Interviewer: What is the target, and where does the binder sit?

Designer: It is RelE, an addiction module toxin from Enterococcus. The binder, an antibody Fv, is modelled against a helical face and an adjoining strand. All structures and binding effects here come from prediction, not laboratory measurement.

Interviewer: The target sequence is: MGNSLYSLSIAAQVERDLKEITFYLTELGMYQTNVDQLVNNIFDGLDQLQTHPLSGSPLANKTIIPTEIRYLIIDEYLIFYEVVERAVNVYRILSSKQDFINILKLN

The starting design is: VH: QVQLVQSGAEVKKPGASVKVSCKASGYSILIYDMHWVRQAPGQGLEWMGYIIIFYGTTKYNEKFKGKATMTSDTSASTAYMELSSLRSDDTAVYYCARQRQSGNHLNYWGQGTTVTVSS VL: DIVMTQSPSTLSASVGDRVTITCKASQSISNKLAWYQQKPGKAPKLLISDASTLRSGVPSRFSGSGSGTEFTLTISSLQPDDFATYFCQQSDSDSWTFGQGTKLEIK

Predicted structure:
């Protein structure tokens, strides 16, 4: 028990997504402690996927194109990922207010 | 499974430098802080500091400021620690260790890298 | 820096003994204390976090207690696999410190 961790693979674009999010919120005047807390909540969500890979929701209910992408909601942000065998592949982290269907090219 | 694999043993002369690598697998180093801990022969554990890989920022134990430089390369899934101006009392085993983001403890450790400094 | 002082420095005991190792902090660290076990030639292994939380896969004969400035690690019935060096570590400050270690030897 406890040897059931999924591997976690985070696309390079996710690092850029996170830096854009933190820059944007800082420019809006959010205190650094609140920005740091958001980042920590997102990282905790990513860590949780290694033990509970199906805890996010299927994205297929929101798109015309069939997809195996799932999303996990952390505050106003969506972590887009796919489970393939024993790996969690994280593709993007986007605001729920963005046109993420278009950004993910699922239209 | 999470694994941290460090570079091999090094023998150096006083005044040289050494760069130890710590390659991670089974997780992304982006989302965790990486600590470095040393252990001189027959001695206890000594915390050297950490790097917050997402921000690229470091916190050093004051004893090692100017001696140690911690860096990372997320595309290589690798953290690094460089020691400069080596002296014989830098002879030790150097460990990398991952901090759990929501915890205050080191839950995964590399196997250690022995650095021997002798003339 | 917060100084962590362990006692005793060396402890001789027999299989089946109940052993207690003490860790004192130079100031209150609430429950921000971890215990590690290290065998010769190996990296340390985390046993207990947050003073008393037993980590997954650690035998139930290990327990931790204490808060503030005084903490104990107890092994209720010593087994051959338990002969090792034990370290406490505080994380209350952003400059972490380890105790000097307690070597547990076979009598």

How would you classify the VH G26V variant?

Designer: As affinity-enhancing in the prediction, so it becomes the current lead. I number each chain sequentially and mark binder residues VH or VL; unmarked residues are the target's. In CDR-H1, the VH Gly26 backbone hydrogen-bonds to Leu8 and Gln50, whereas valine only grazes Ser7 and Leu8. The gain may come from its neighbours: VH Tyr27 now rests on Leu8, VH Ser28 bonds to Leu8's backbone, and VH Ile31 reaches Asp47.

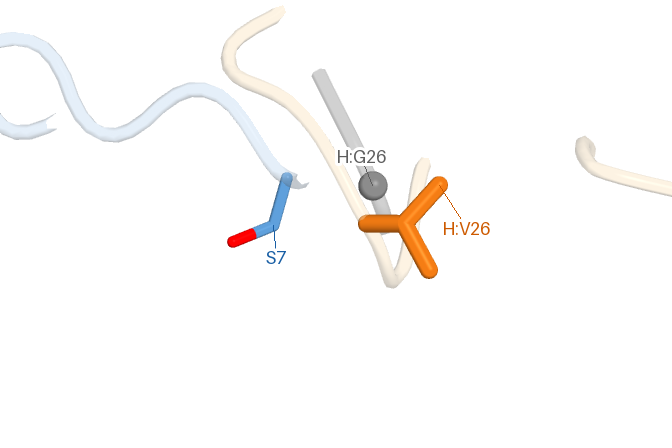
VH G26V near Ser7, with the old side chain gray, the new one orange and target residues blue. Only one of the repeated predictions is pictured each time, with dashes for its possible hydrogen bonds; the text goes by what most predictions agree on, which may be fewer bonds.

Interviewer: Would you expect VH I31T, R100K and S102Y to help engagement?

Designer: No, they should hinder it greatly. The pose changes, and VH Thr31 trades Leu46 and Asp47 for Val39 and Asn40. In CDR-H3, VH Arg100's salt bridge and VH Ser102's hydrogen bond, both to Asp44, disappear. No single edit can be blamed.

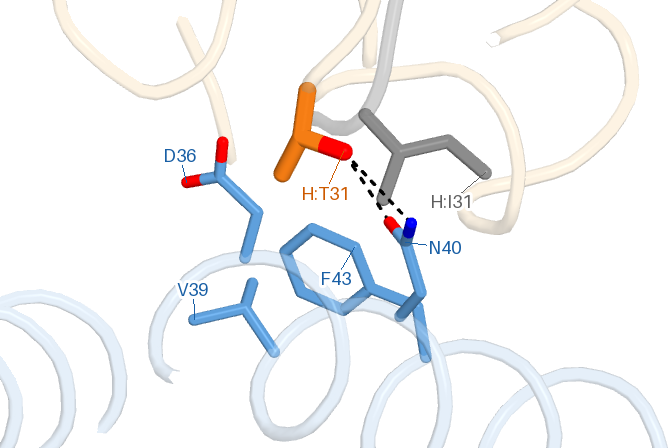
VH I31T near Asp36, Val39, Asn40 and Phe43, with the old binder laid onto the new pose.

Interviewer: Would VH V26G and Q101R with VL R55Q hurt the grip?

Designer: No, predicted binding improves, making this the current lead. VH Gly26 recovers its backbone bonds, and VH Ile31 shifts from Asp47 to Ile10. Where glutamine merely brushed Asn40, VH Arg101 hydrogen-bonds to it and lies against Phe43. VL position 55 makes no lasting contact either way. The arginine's reach plausibly helps, though this variant doesn't isolate it.

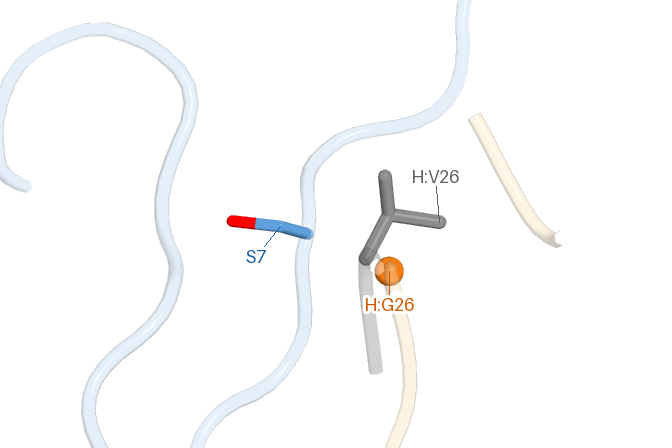
VH V26G near Ser7.

Interviewer: If built, would VH D33N, R101E and S102T beat the current lead?

Designer: Probably not; it is predicted to fall short. VH Glu101 loses Asn40 and Phe43, VH Thr102 only skims Asp44, and VH position 33 stays out of contact.

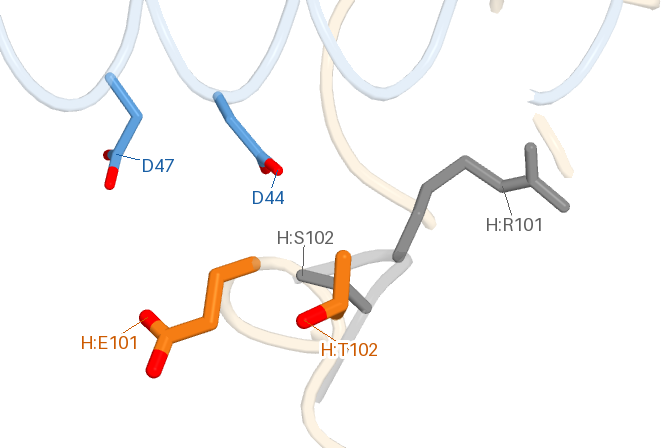
VH R101E and S102T near Asp44 and Asp47, with the old binder laid onto the new pose.

Interviewer: Evaluate the effect of VH S102T alone.

Designer: No discernible effect on predicted affinity, so serine stays. Threonine keeps a hydroxyl and the hydrogen bond to Asp44; its added packing against Asn40 and Asp44 brings no evident benefit.

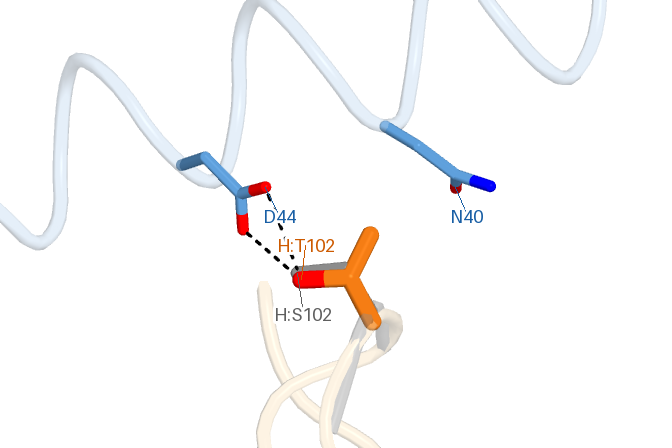
VH S102T near Asn40 and Asp44.

Interviewer: Classify VH R101E and S102T with VL Q55R.

Designer: Strongly affinity-reducing, by prediction. No reliable bound arrangement emerges, so I can't trace what becomes of CDR-H3's bonds to Asn40 and Asp44. Since the threonine is tolerated alone, the glutamate is a likelier cause.

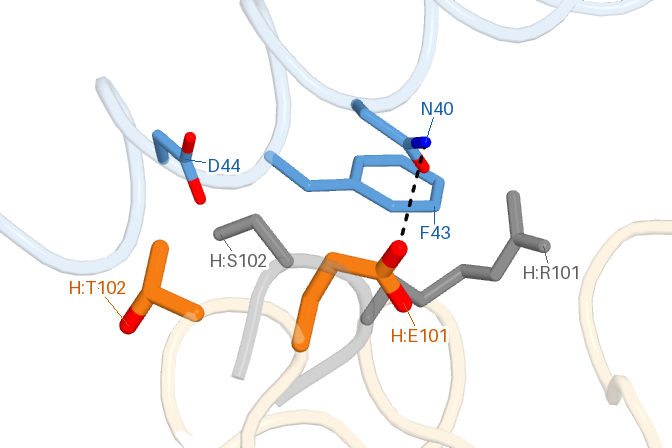
VH R101E and S102T near Asn40, Phe43 and Asp44.

Interviewer: Should VH L30M, I31D and F54V help?

Designer: No, I expect far poorer engagement, and the binder's placement becomes uncertain. In the current lead, VH Leu30 touches Glu15, VH Ile31 sits against Ile10, Phe43 and Leu46, and CDR-H2's VH Phe54 covers Leu18, Lys19, Thr22, Val39 and Phe43. Adding a charge and removing a ring probably suits this largely hydrophobic patch badly.

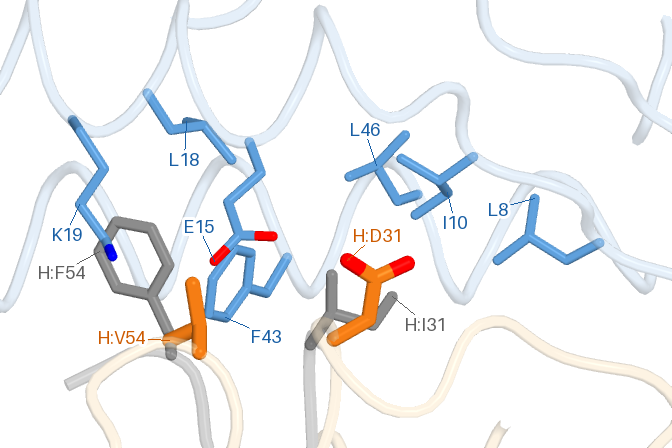
VH F54V and I31D laid onto the earlier pose, near Ile10, Leu18, Lys19, Phe43 and Leu46.

Interviewer: Would VH R101E alone hurt the grip?

Designer: Yes, modelled binding weakens sharply. The arginine that meets Asn40 and Phe43 is gone, and no dependable complex forms. Nearby Asp44 and Asp47 may repel glutamate. The contacts don't explain why the earlier variant including VH D33N suffers less.

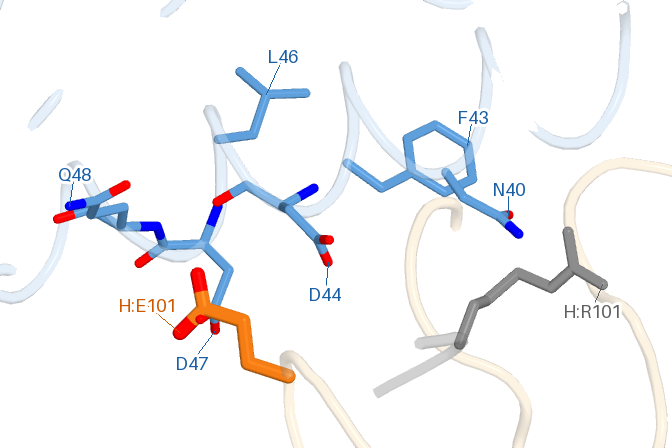
VH R101E laid onto the earlier pose, near Asn40, Phe43, Asp44 and Asp47.

Interviewer: Would a VH I53P variant outdo the current lead?

Designer: Probably not; they are predicted to be about even, so isoleucine stays. Neither residue at this CDR-H2 position holds the target. Hydrogen bonds appear from VH Tyr32 to Gln50 and from framework VH Thr74 to Glu15, without a clear gain.

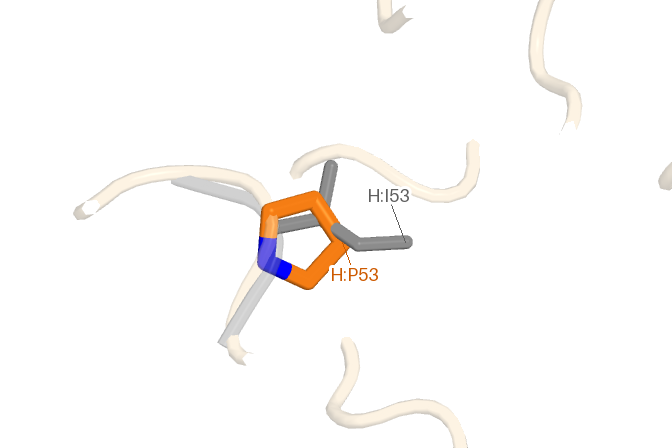
VH I53P, with no target residue close enough to draw.

Interviewer: How do VH S28R, L30K and Y55P affect affinity?

Designer: Predicted affinity falls steeply, with no trustworthy pose. The original residues touch Ile10, touch Glu15 and hydrogen-bond to Asp36, respectively. Long charged side chains may fit poorly, and proline lacks tyrosine's hydroxyl, but these effects can't be separated.

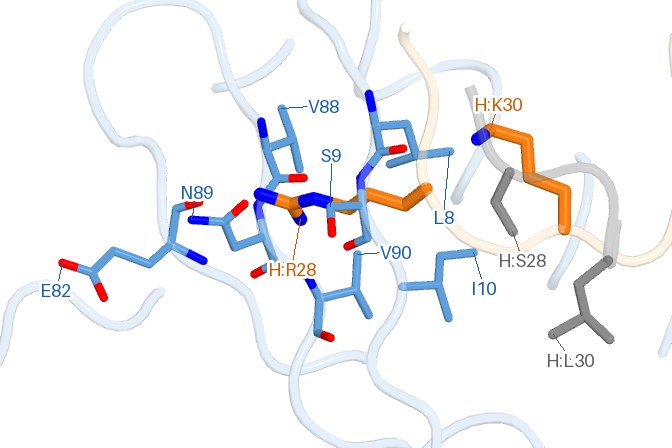
VH S28R and L30K laid onto the earlier pose, near Leu8, Ser9, Ile10 and Glu82.

Interviewer: How would you classify VH S28K, Y55H and R101Q?

Designer: As greatly reducing computed affinity. Side chains meeting Ile10, Asp36, Asn40 and Phe43 change, and docking becomes unreliable. The starting design docks with VH Gln101, which suggests the other edits contribute.

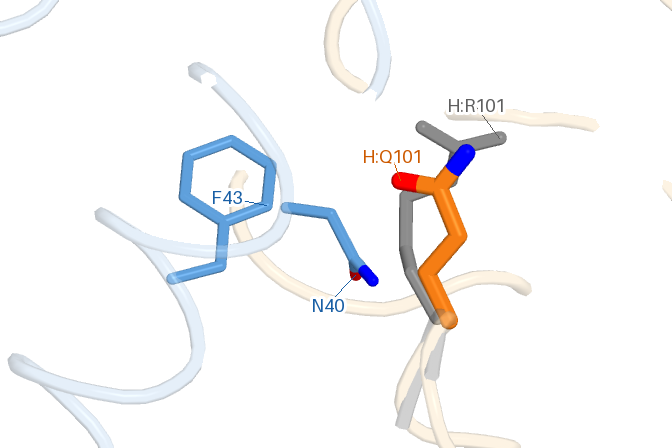
VH R101Q near Asn40 and Phe43.

Interviewer: Would you expect VH H105Y to help?

Designer: No, it is expected to hinder engagement. Neither histidine nor tyrosine at this CDR-H3 position consistently touches the target, so contacts leave the loss unexplained.

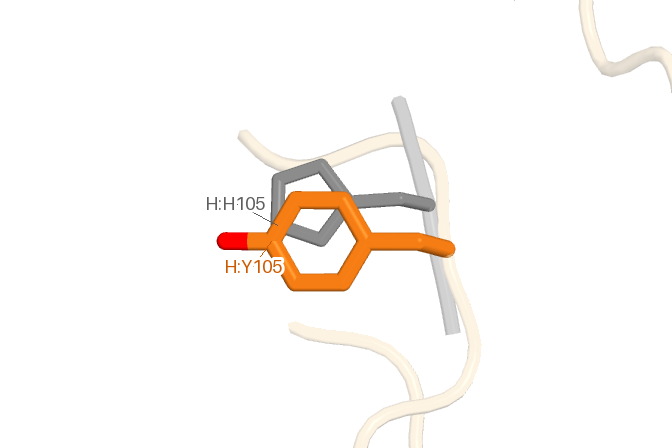
VH H105Y, with no target residue near enough to show.

Interviewer: Would VH G26L, R100L and R101P loosen the grip?

Designer: Yes, predicted binding weakens. VH Leu26 keeps the backbone bond to Leu8 but loses Gln50. VH Leu100 touches Asp44 and Asp47 but cannot form a salt bridge, and VH Pro101 scarcely reaches Asn40 and Phe43. New contacts elsewhere in CDR-H1 may cushion the loss.

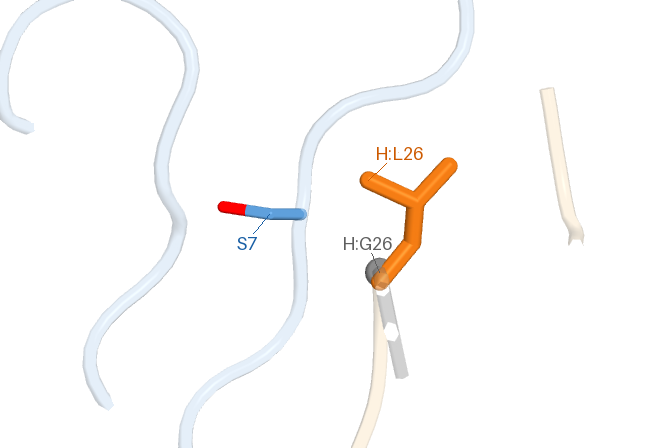
VH G26L near Ser7.

Interviewer: Assuming VH Y32L were built, would it beat the current lead?

Designer: Probably not; the prediction puts it far behind. In CDR-H1, VH Tyr32 both leans on Asp47 and hydrogen-bonds to it. Leucine, shorter and nonpolar, does neither.

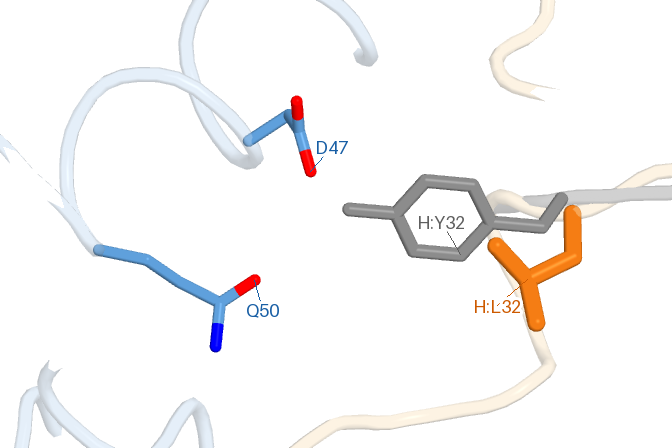
VH Y32L near Asp47 and Gln50.

Interviewer: Evaluate VH Y32F.

Designer: Computed affinity decreases, though less than with leucine. The ring still rests on Asp47, but the hydrogen bond goes with the hydroxyl. Together, these variants suggest that ring and hydroxyl both matter.

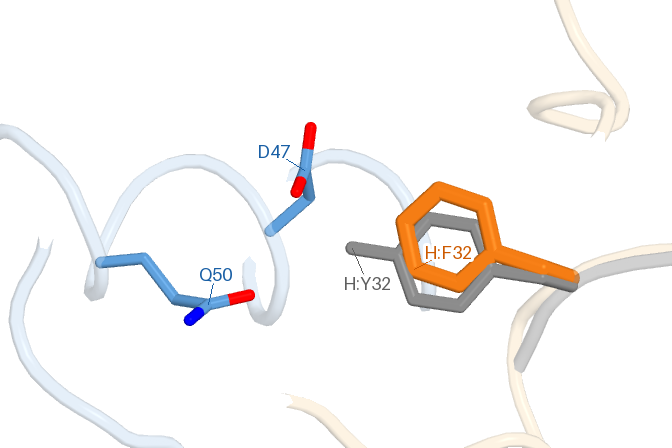
VH Y32F near Asp47 and Gln50.

Interviewer: Classify VH S28G, R100S and R101M.

Designer: Severely affinity-reducing in the model, with no settled pose. The edits remove a side chain touching Ile10 and both arginines facing Asn40, Phe43, Asp44 and Asp47. Lost charge may contribute, but the earlier variant lacking both arginines suffers less, so charge is unlikely to explain everything.

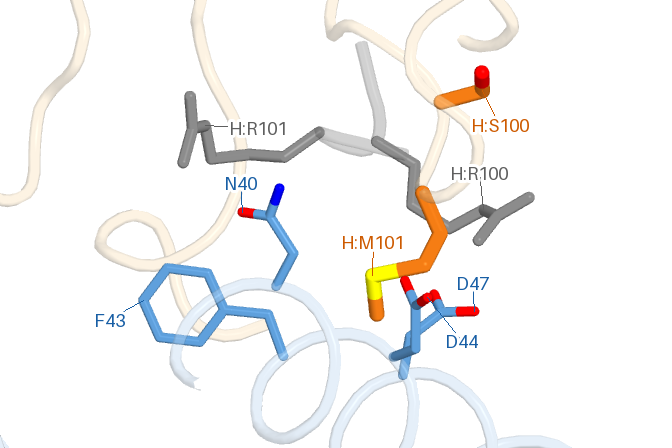
VH R101M and R100S laid onto the earlier pose, near Asn40, Phe43, Asp44 and Asp47.

Interviewer: Which design is best overall?

Designer: The one carrying VH Q101R and VL R55Q, with VH Gly26 restored. It is predicted to bind far better than the start, and its interface is modelled with confidence.

Its sequence is: VH: QVQLVQSGAEVKKPGASVKVSCKASGYSILIYDMHWVRQAPGQGLEWMGYIIIFYGTTKYNEKFKGKATMTSDTSASTAYMELSSLRSDDTAVYYCARQRRSGNHLNYWGQGTTVTVSS VL: DIVMTQSPSTLSASVGDRVTITCKASQSISNKLAWYQQKPGKAPKLLISDASTLQSGVPSRFSGSGSGTEFTLTISSLQPDDFATYFCQQSDSDSWTFGQGTKLEIK

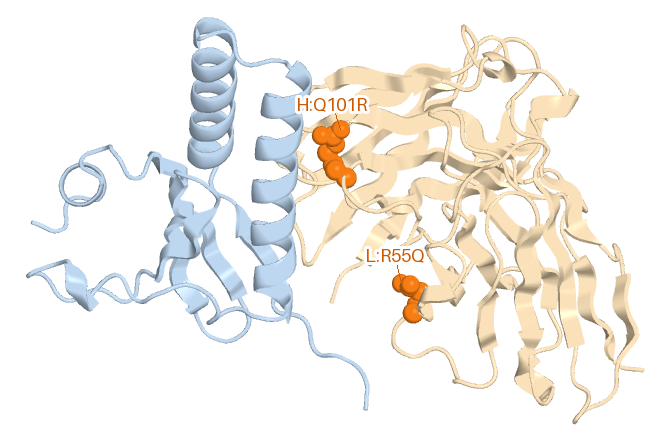
The final complex, target pale blue and binder pale orange, with the VH Q101R and VL R55Q side chains as orange spheres.

Interviewer: What does this target want from a binder?

Designer: The predictions favor an interface carried by the VH loops. Hydrophobic VH Ile31 and VH Phe54 cover the patch around Phe43, while VH Tyr55 bonds to Asp36, though these positions are only edited in combination. CDR-H1's backbone pairs with Leu8, with either glycine or valine at VH position 26.

Along Asn40, Asp44 and Asp47, they favor tyrosine at VH position 32, arginines at VH positions 100 and 101, and a small hydroxyl side chain at VH position 102. The clearest things to avoid are glutamate at VH position 101, tyrosine at VH position 105, and taking the hydroxyl or ring from VH Tyr32.